The target is a lipocalin-like domain-containing protein from Bacteroidota.

Target sequence: MKKVLFLLIVTLASCSPATDKSSLEIEGTWKLFEATLEENGVKTVTKYDQNTSFIKIINKSHFAFLLHDLSNGKDSTAVYSSGGGTYELVGNKYTENLEYCTDRQWEGNDFHFTLEIINDTLIQSGVEIVEEAGVNRMNTEKYIKVN

Starting minibinder sequence: MTEGERLVAALKAEVERTLAELVDRLMSNAGEDPEERNEAGKRILQATRELYRALFALKMAVENGAPPERIDRLADRLRRLIREVAAMN

A model of the two together, with the target as the first chain:
Amino acid sequence: MKKVLFLLIVTLASCSPATDKSSLEIEGTWKLFEATLEENGVKTVTKYDQNTSFIKIINKSHFAFLLHDLSNGKDSTAVYSSGGGTYELVGNKYTENLEYCTDRQWEGNDFHFTLEIINDTLIQSGVEIVEEAGVNRMNTEKYIKVN
Amino acid sequence: MTEGERLVAALKAEVERTLAELVDRLMSNAGEDPEERNEAGKRILQATRELYRALFALKMAVENGAPPERIDRLADRLRRLIREVAAMN
């Protein structure tokens, strides 16, 4: 098989679905420190380091996230959310198959993101759509590796 | 379309209108201050979640053939939330 055929049409988007293929090293425990949401012409920034803790755990086959307030649920900042499922990573295209979620309307949805690692920061960005919850938003999340 | 499905569709349209008016009102009140706009945005997104969670509960009750009195209670709860959101400043 000649390299010319394969090389000349790098746009072979229709021809090569196979895993292409350099995978980012995403396994580990990641701590979210900033999220930017853009929805319905409204942009919000949330910092996650004083009153709340959000971690994402990624192993070989599954992801999970855990979010809670740092007041043990005992005041007006009380919050708890968690979820998980399987994932696929092909190059920098990261797909979460969300099977488990405390917000049950989100379960059974797939979410497609682009990943980037810059100076030990993992940046996850993409559009999240959950029609039954009225969610259609751009979400950009920044994580630092904990271990 | 069934009577329950018409109810869900009508209340969904009211949710969407109420949220559009909330966005306009709260962002106008916040003006150009980035910190005030960010806080208004968080209030809008929280209200969006609460309304759609209540709408979803009603939709599921209709789809699952719940008794009319339960559908009425869920619709009334959603109407109360709509009024509360419409009153936010």

All structures and binding outcomes here are computational predictions, and none has been measured experimentally.

## Variant 1: positions 28 and 48

With Ser28Gly in the binder's first helix and Thr48Asn in its second, the modelled interaction gets much stronger. Neither original residue has a steady contact with the target, and Gly28 has none either. Asn48, however, hydrogen bonds to Asn40 in a target loop. Its amide reaches farther than the threonine hydroxyl and can both donate and accept, which makes it the likelier source of the gain, though this pair alone cannot separate the edits. Both are carried forward as the baseline.

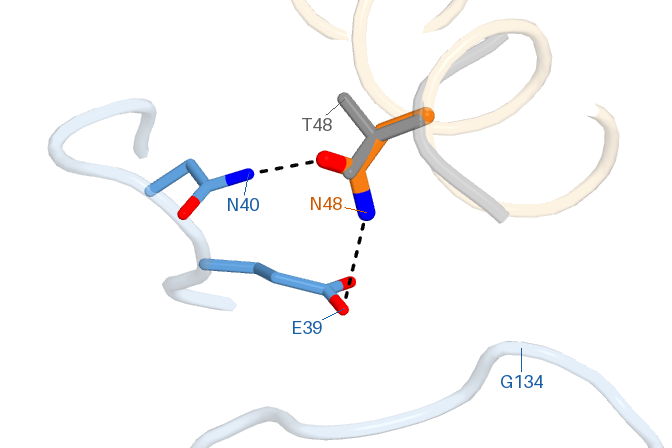
Thr48Asn near target Glu39, Asn40 and Gly134, with the old side chain in gray, the new one in orange and target residues in blue. Throughout, dashed lines are the polar contacts of just the one model drawn; some don't hold up in repeat predictions, and the text doesn't count them.

## Variant 2: positions 38 and 49

Asn38Phe and Arg49Thr, both in the second helix, are predicted to be very harmful. In the baseline, Asn38 hydrogen bonds to the backbone of target Val45, while Arg49 lies against target Gly134 and Val135. The variant has no reliable placement, so we can only infer what goes missing. Phenylalanine cannot make that hydrogen bond, and threonine has little of arginine's reach. Removing the like charge near target Arg137 evidently does not compensate.

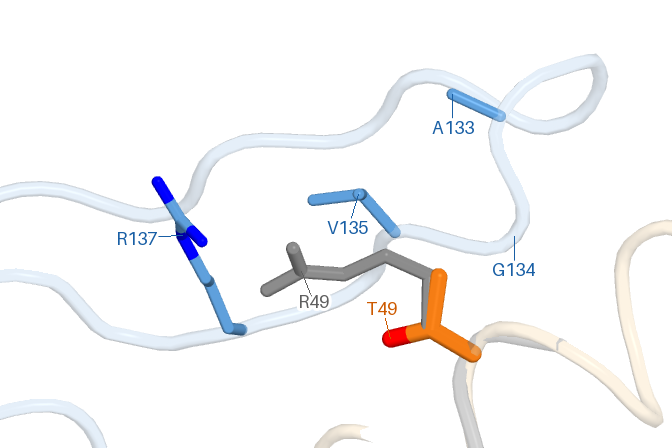
Arg49Thr beside target Ala133, Gly134, Val135 and Arg137.

## Variant 3: position 48

Asn48Asp on its own is computed to be strongly unfavorable. The baseline amide bonds to target Asn40, whereas the aspartate variant cannot be docked with confidence. The side chains are nearly the same shape, so chemistry is the probable cause: aspartate gives up the hydrogen-bond donor and brings a negative charge into the neighborhood of target Glu39. Asn48 stays.

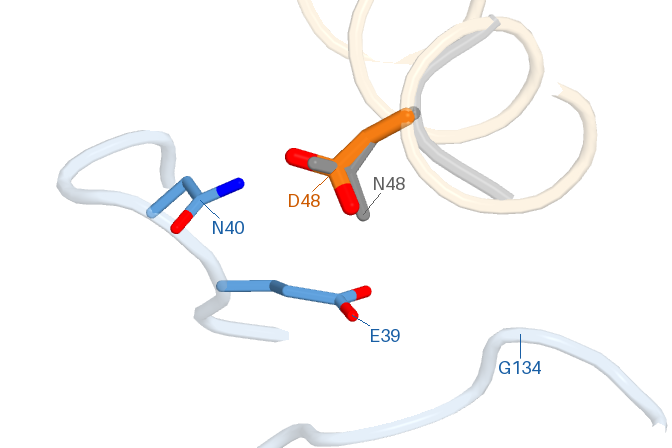
Asn48Asp with target Glu39, Asn40 and Gly134.

## Variant 4: position 19

Leu19Lys, in the first helix, is predicted to be helpful. Leucine only grazes target Asn40, but lysine hydrogen bonds to the backbone of target Gly134. A long, flexible chain ending in an amino group is well suited to finding an exposed carbonyl. The binder also shifts on the target, and its Lys59 comes to rest against target Glu132, so the benefit may extend beyond the new bond. Lys19 joins the baseline.

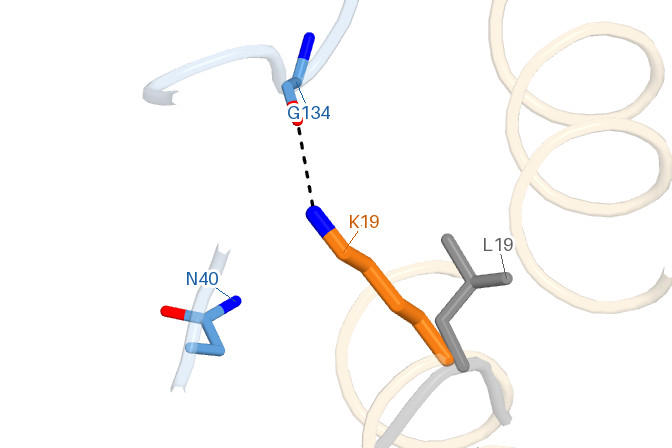
Leu19Lys near target Asn40 and Gly134.

## Variant 5: positions 52 and 53

Combining Tyr52Arg with Arg53Met makes the modelled interaction much weaker. The baseline sets the Tyr52 ring against target Ala133 and Gly134, with Arg53 forming a salt bridge to target Asp103. In the variant, Arg52 takes over that bridge and contacts target Ala133 and Val135, while Met53 has no steady partner.

Elsewhere, binder Val23 gains contact with target Val42, but Lys19 loses its backbone bond, Arg49 loses its own bridge to Asp103, and Lys59 leaves Glu132. Supplying the charge from another position apparently cannot replace the original arrangement, and the baseline stands.

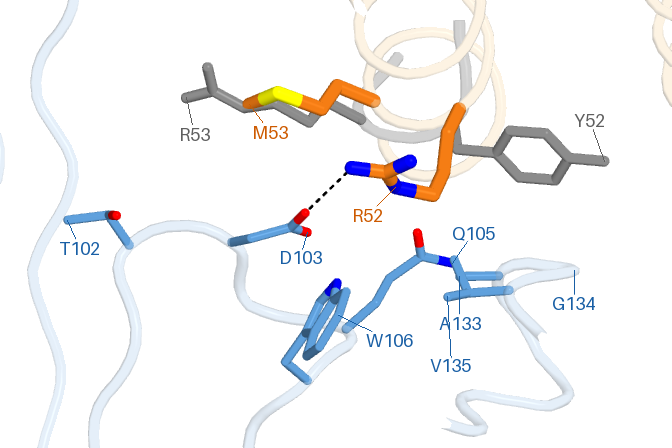
Tyr52Arg and Arg53Met among target Asp103, Gln105, Ala133, Gly134 and Val135.

## Variant 6: position 19

Lys19Gln is predicted to be very harmful. The hydrogen bond to target Gly134 disappears, leaving glutamine just brushing target Asn40, much as leucine did. Binder Lys59 also loses its contact with target Glu132. Glutamine can donate a hydrogen bond, but it is shorter and uncharged, which suggests that lysine's reach, its charge or both matter here. Lys19 is retained.

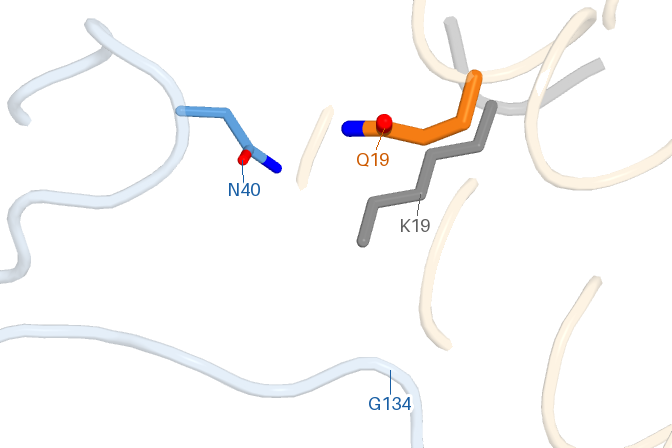
Lys19Gln near target Asn40 and Gly134.

## Variant 7: positions 19 and 48

Lys19Leu and Asn48Thr, which restore two starting residues, are computed to be highly unfavorable. The model finds no dependable binding arrangement, and leucine cannot supply the bond that Lys19 makes to target Gly134. Asn48 has no steady contact in the current baseline, so its contacts do not explain any share of the loss. Still, this sequence differs from variant 1 only at position 48, which points to asparagine as important and to Gly28 as insufficient by itself.

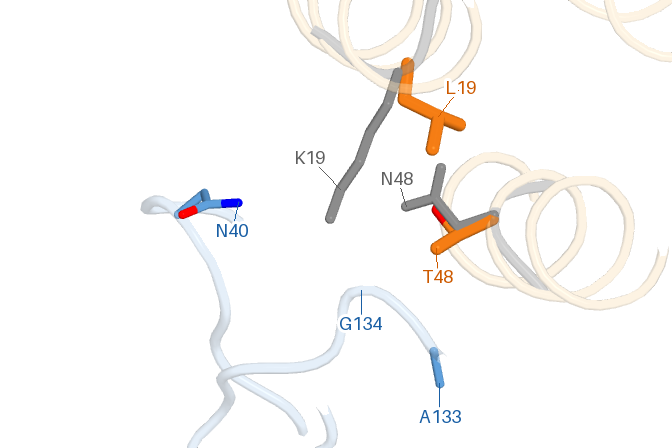
Lys19Leu and Asn48Thr with target Asn40, Ala133 and Gly134.

## Variant 8: positions 19 and 56

The modelled interaction weakens sharply with Lys19Tyr and Phe56Lys. Lys19 ordinarily bonds to target Gly134, and Phe56, in the second helix, rests on target Arg104 and Gln105. The variant's position on the target is uncertain. A rigid tyrosine may be unable to follow lysine's path to the backbone, while Lys56 would replace a broad ring with a positive charge beside an arginine. Either could account for the result, and neither is kept.

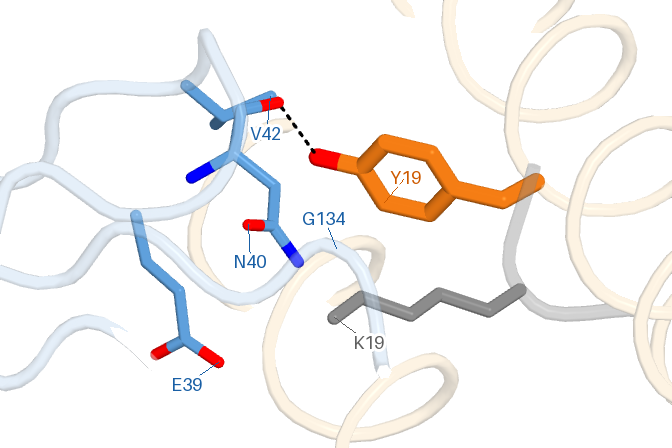
Lys19Tyr near target Glu39, Asn40, Val42 and Gly134.

## Variant 9: positions 41 and 52

Gly41Met together with Tyr52Trp is predicted to do substantial harm. Both enlarge second-helix residues that face the target: Gly41 sits just at the edge of contact with target Val42 and Thr44, and Tyr52 covers target Ala133 and Gly134. No trustworthy complex emerges. Crowding at either site is plausible, since methionine adds a side chain where there was none and tryptophan needs more room than tyrosine.

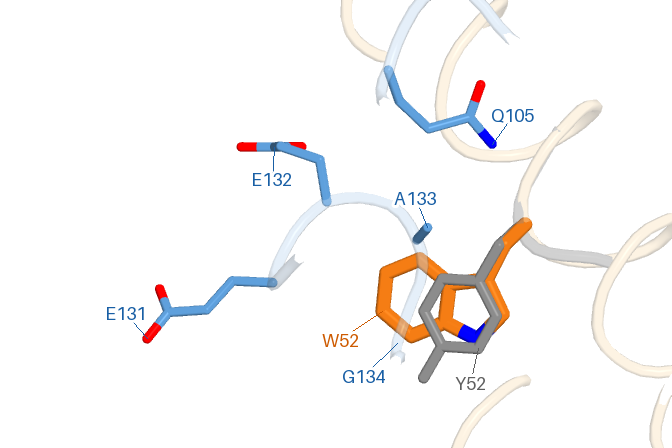
Tyr52Trp with target Gln105, Glu132, Ala133 and Gly134.

## Variant 10: positions 27 and 45

Met27Pro in the first helix and Leu45Thr in the second are computed to be favorable. Both actually reduce local contact. Met27 lies against target Val42, which proline only skims, and Leu45 lies against target Leu37 and Thr44, whereas threonine makes only glancing contact with Leu37 and Arg137.

The gains appear elsewhere. Binder Val23 now meets target Asn40, Asn38 meets Thr44, and Lys42 meets Thr46, although Lys59 no longer packs against Glu132. Smaller side chains may let the helices settle better along the target, and proline may alter the first helix locally. The contributions cannot be separated, and both edits enter the baseline.

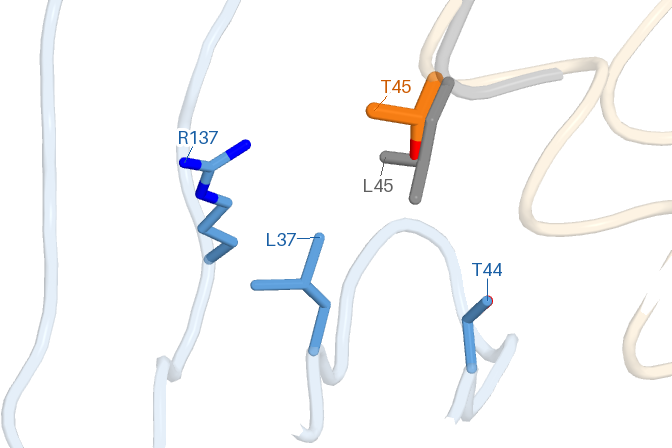
Leu45Thr beside target Leu37, Thr44 and Arg137.

## Variant 11: positions 48 and 53

Asn48Ala with Arg53Lys is predicted to be harmful. In this baseline, Asn48 hydrogen bonds to the backbone of target Ala133, which alanine's methyl group cannot do. Arg53 both lies against target Asp103 and forms a salt bridge with it, while lysine makes only marginal contact with Asp103 and Gln105. Binder Arg49 also loses a hydrogen bond to the backbone of target Tyr80. Keeping the charge at 53 does not keep the bridge, perhaps because it needs arginine's longer, forked end. The baseline is unchanged.

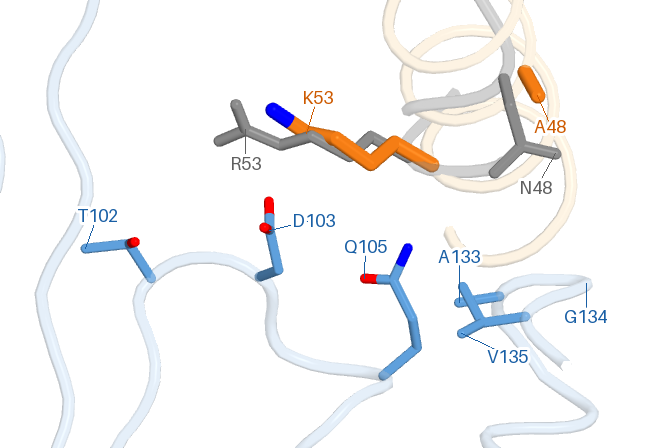
Asn48Ala and Arg53Lys with target Asp103, Gln105, Ala133 and Gly134.

## Variant 12: positions 23 and 41

Val23Arg and Gly41Lys leave the modelled interaction far weaker. Val23 normally fits against target Asn40, and Gly41 lies close to target Val42 and Thr44. With long, charged side chains at both places, the binder has no well-defined placement. They may simply be too large for this stretch of the interface, though either could be the main problem.

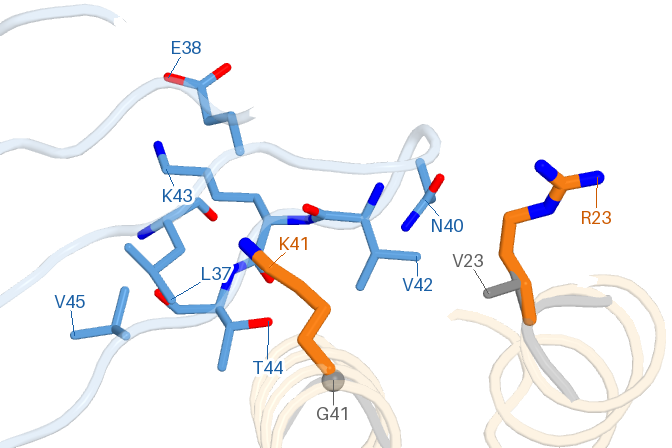
Val23Arg and Gly41Lys along target Asn40, Val42, Lys43 and Thr44.

## Variant 13: positions 19 and 53

The pair Lys19Arg and Arg53Ile is computed to be strongly unfavorable, with no credible complex to inspect. Isoleucine cannot reproduce the salt bridge from Arg53 to target Asp103. Arginine at 19 keeps the positive charge, but its bulkier tip may not meet target Gly134 as lysine does. Because the edits come together, this says little about whether Arg19 alone would be tolerated.

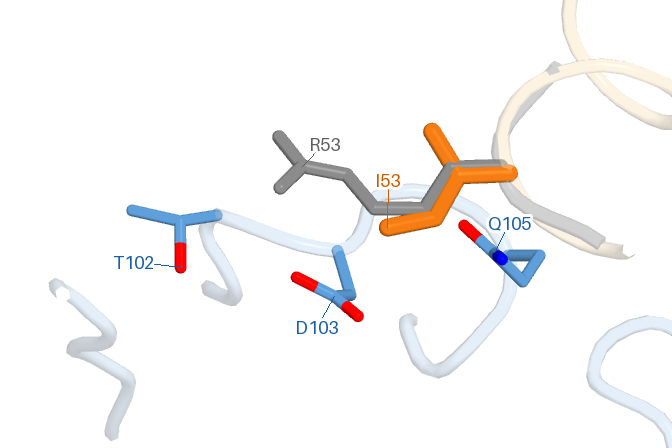
Arg53Ile beside target Thr102, Asp103 and Gln105.

## Variant 14: positions 41 and 52

Gly41Glu plus Tyr52His is predicted to be very harmful. Again the model cannot place the binder reliably. Glutamate adds bulk and charge next to target Val42 and Thr44, and histidine offers target Ala133 and Gly134 a smaller, more polar ring. Every replacement of Gly41 so far is consistent with a need for space, but each comes with a second edit, so that reading is tentative.

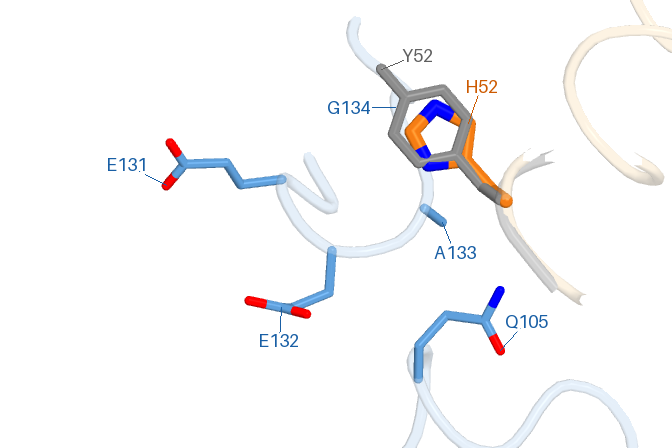
Tyr52His with target Gln105, Glu132, Ala133 and Gly134.

## Variant 15: positions 38 and 42

With Asn38His and Lys42Arg in the second helix, the modelled interaction is much weaker. His38 preserves what asparagine does, touching target Thr44 and Val45 and bonding to the Val45 backbone. Arg42, however, only grazes Thr44, where lysine lies along both Thr44 and Thr46. Binder Pro27 gains contact with target Val42, but Arg49 loses its bond to target Tyr80. The contacts cast more suspicion on Arg42, without clearing His38, and both edits are dropped.

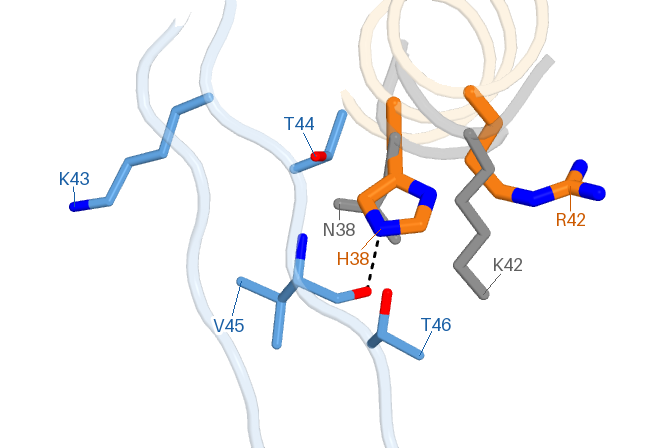
Asn38His and Lys42Arg along target Lys43, Thr44, Val45 and Thr46.

## Variant 16: positions 56 and 59

Phe56Asn and Lys59His are computed to be markedly unfavorable. The small amide at 56 hardly reaches target Gln105, whereas the phenyl ring covers both Arg104 and Gln105. Lys59 forms a salt bridge with target Glu132 in this baseline, and the shorter, mostly neutral histidine finds no steady partner. Binder Arg49 also loses its bond to target Tyr80, and Arg53 its packing on Asp103, suggesting that the disturbance spreads along the second helix.

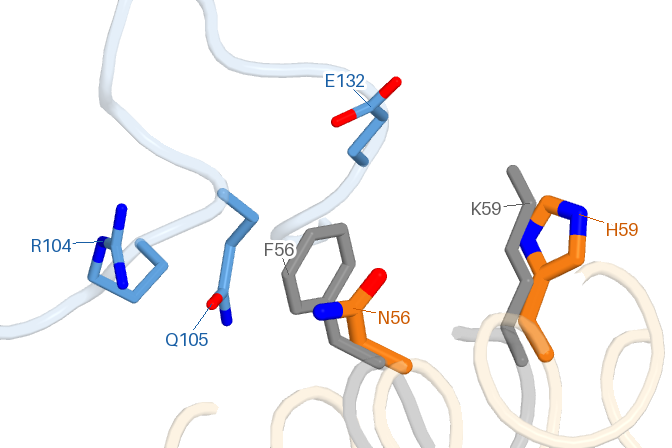
Phe56Asn and Lys59His with target Arg104, Gln105 and Glu132.

## What the predictions favor

The best design is variant 10, which carries Leu19Lys, Met27Pro, Ser28Gly, Leu45Thr and Thr48Asn. Its interface is modelled with confidence, and its predicted binding is much better than that of the starting design.

Final sequence: MTEGERLVAALKAEVERTKAELVDRLPGNAGEDPEERNEAGKRITQANRELYRALFALKMAVENGAPPERIDRLADRLRRLIREVAAMN

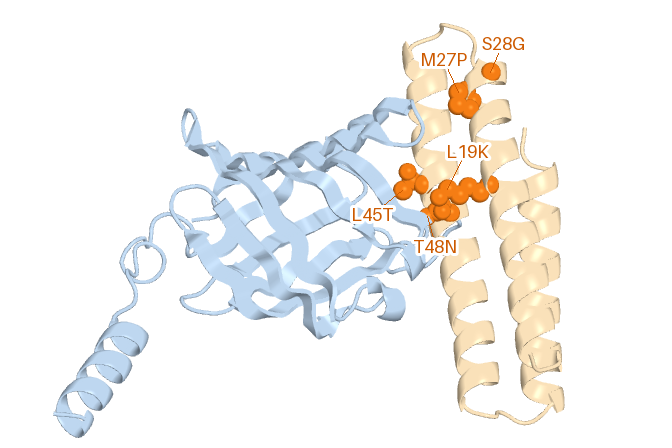
The whole final complex, with the target in pale blue, the binder in pale orange and side chains that differ from the start as orange spheres.

The predictions favor a binder that hydrogen bonds to the target's exposed backbone: Lys19 to Gly134, Asn48 to Ala133, Asn38 to Val45 and Arg49 to Tyr80. The firmest evidence, from single edits, is for lysine over leucine or glutamine at 19, and for a neutral amide over a carboxylate at 48.

The remaining preferences rest on paired edits and modelled contacts. The target's acidic residues call for long, basic side chains, with Arg49 and Arg53 at Asp103 and Lys59 at Glu132. Aromatic rings suit the middle of the second helix, with Tyr52 over target Ala133 and Gly134 and Phe56 over target Arg104 and Gln105. Along target residues 37 to 46, the models favor a close fit from Val23 and Lys42, with compact residues at binder positions 27, 41 and 45.

The things to avoid are a negative charge at 48, bulk at 23 or 41, and replacing the rings at 52 and 56. Even lysine and arginine should not be assumed interchangeable, since swaps at 42 and 53 keep the charge but lose the modelled contacts.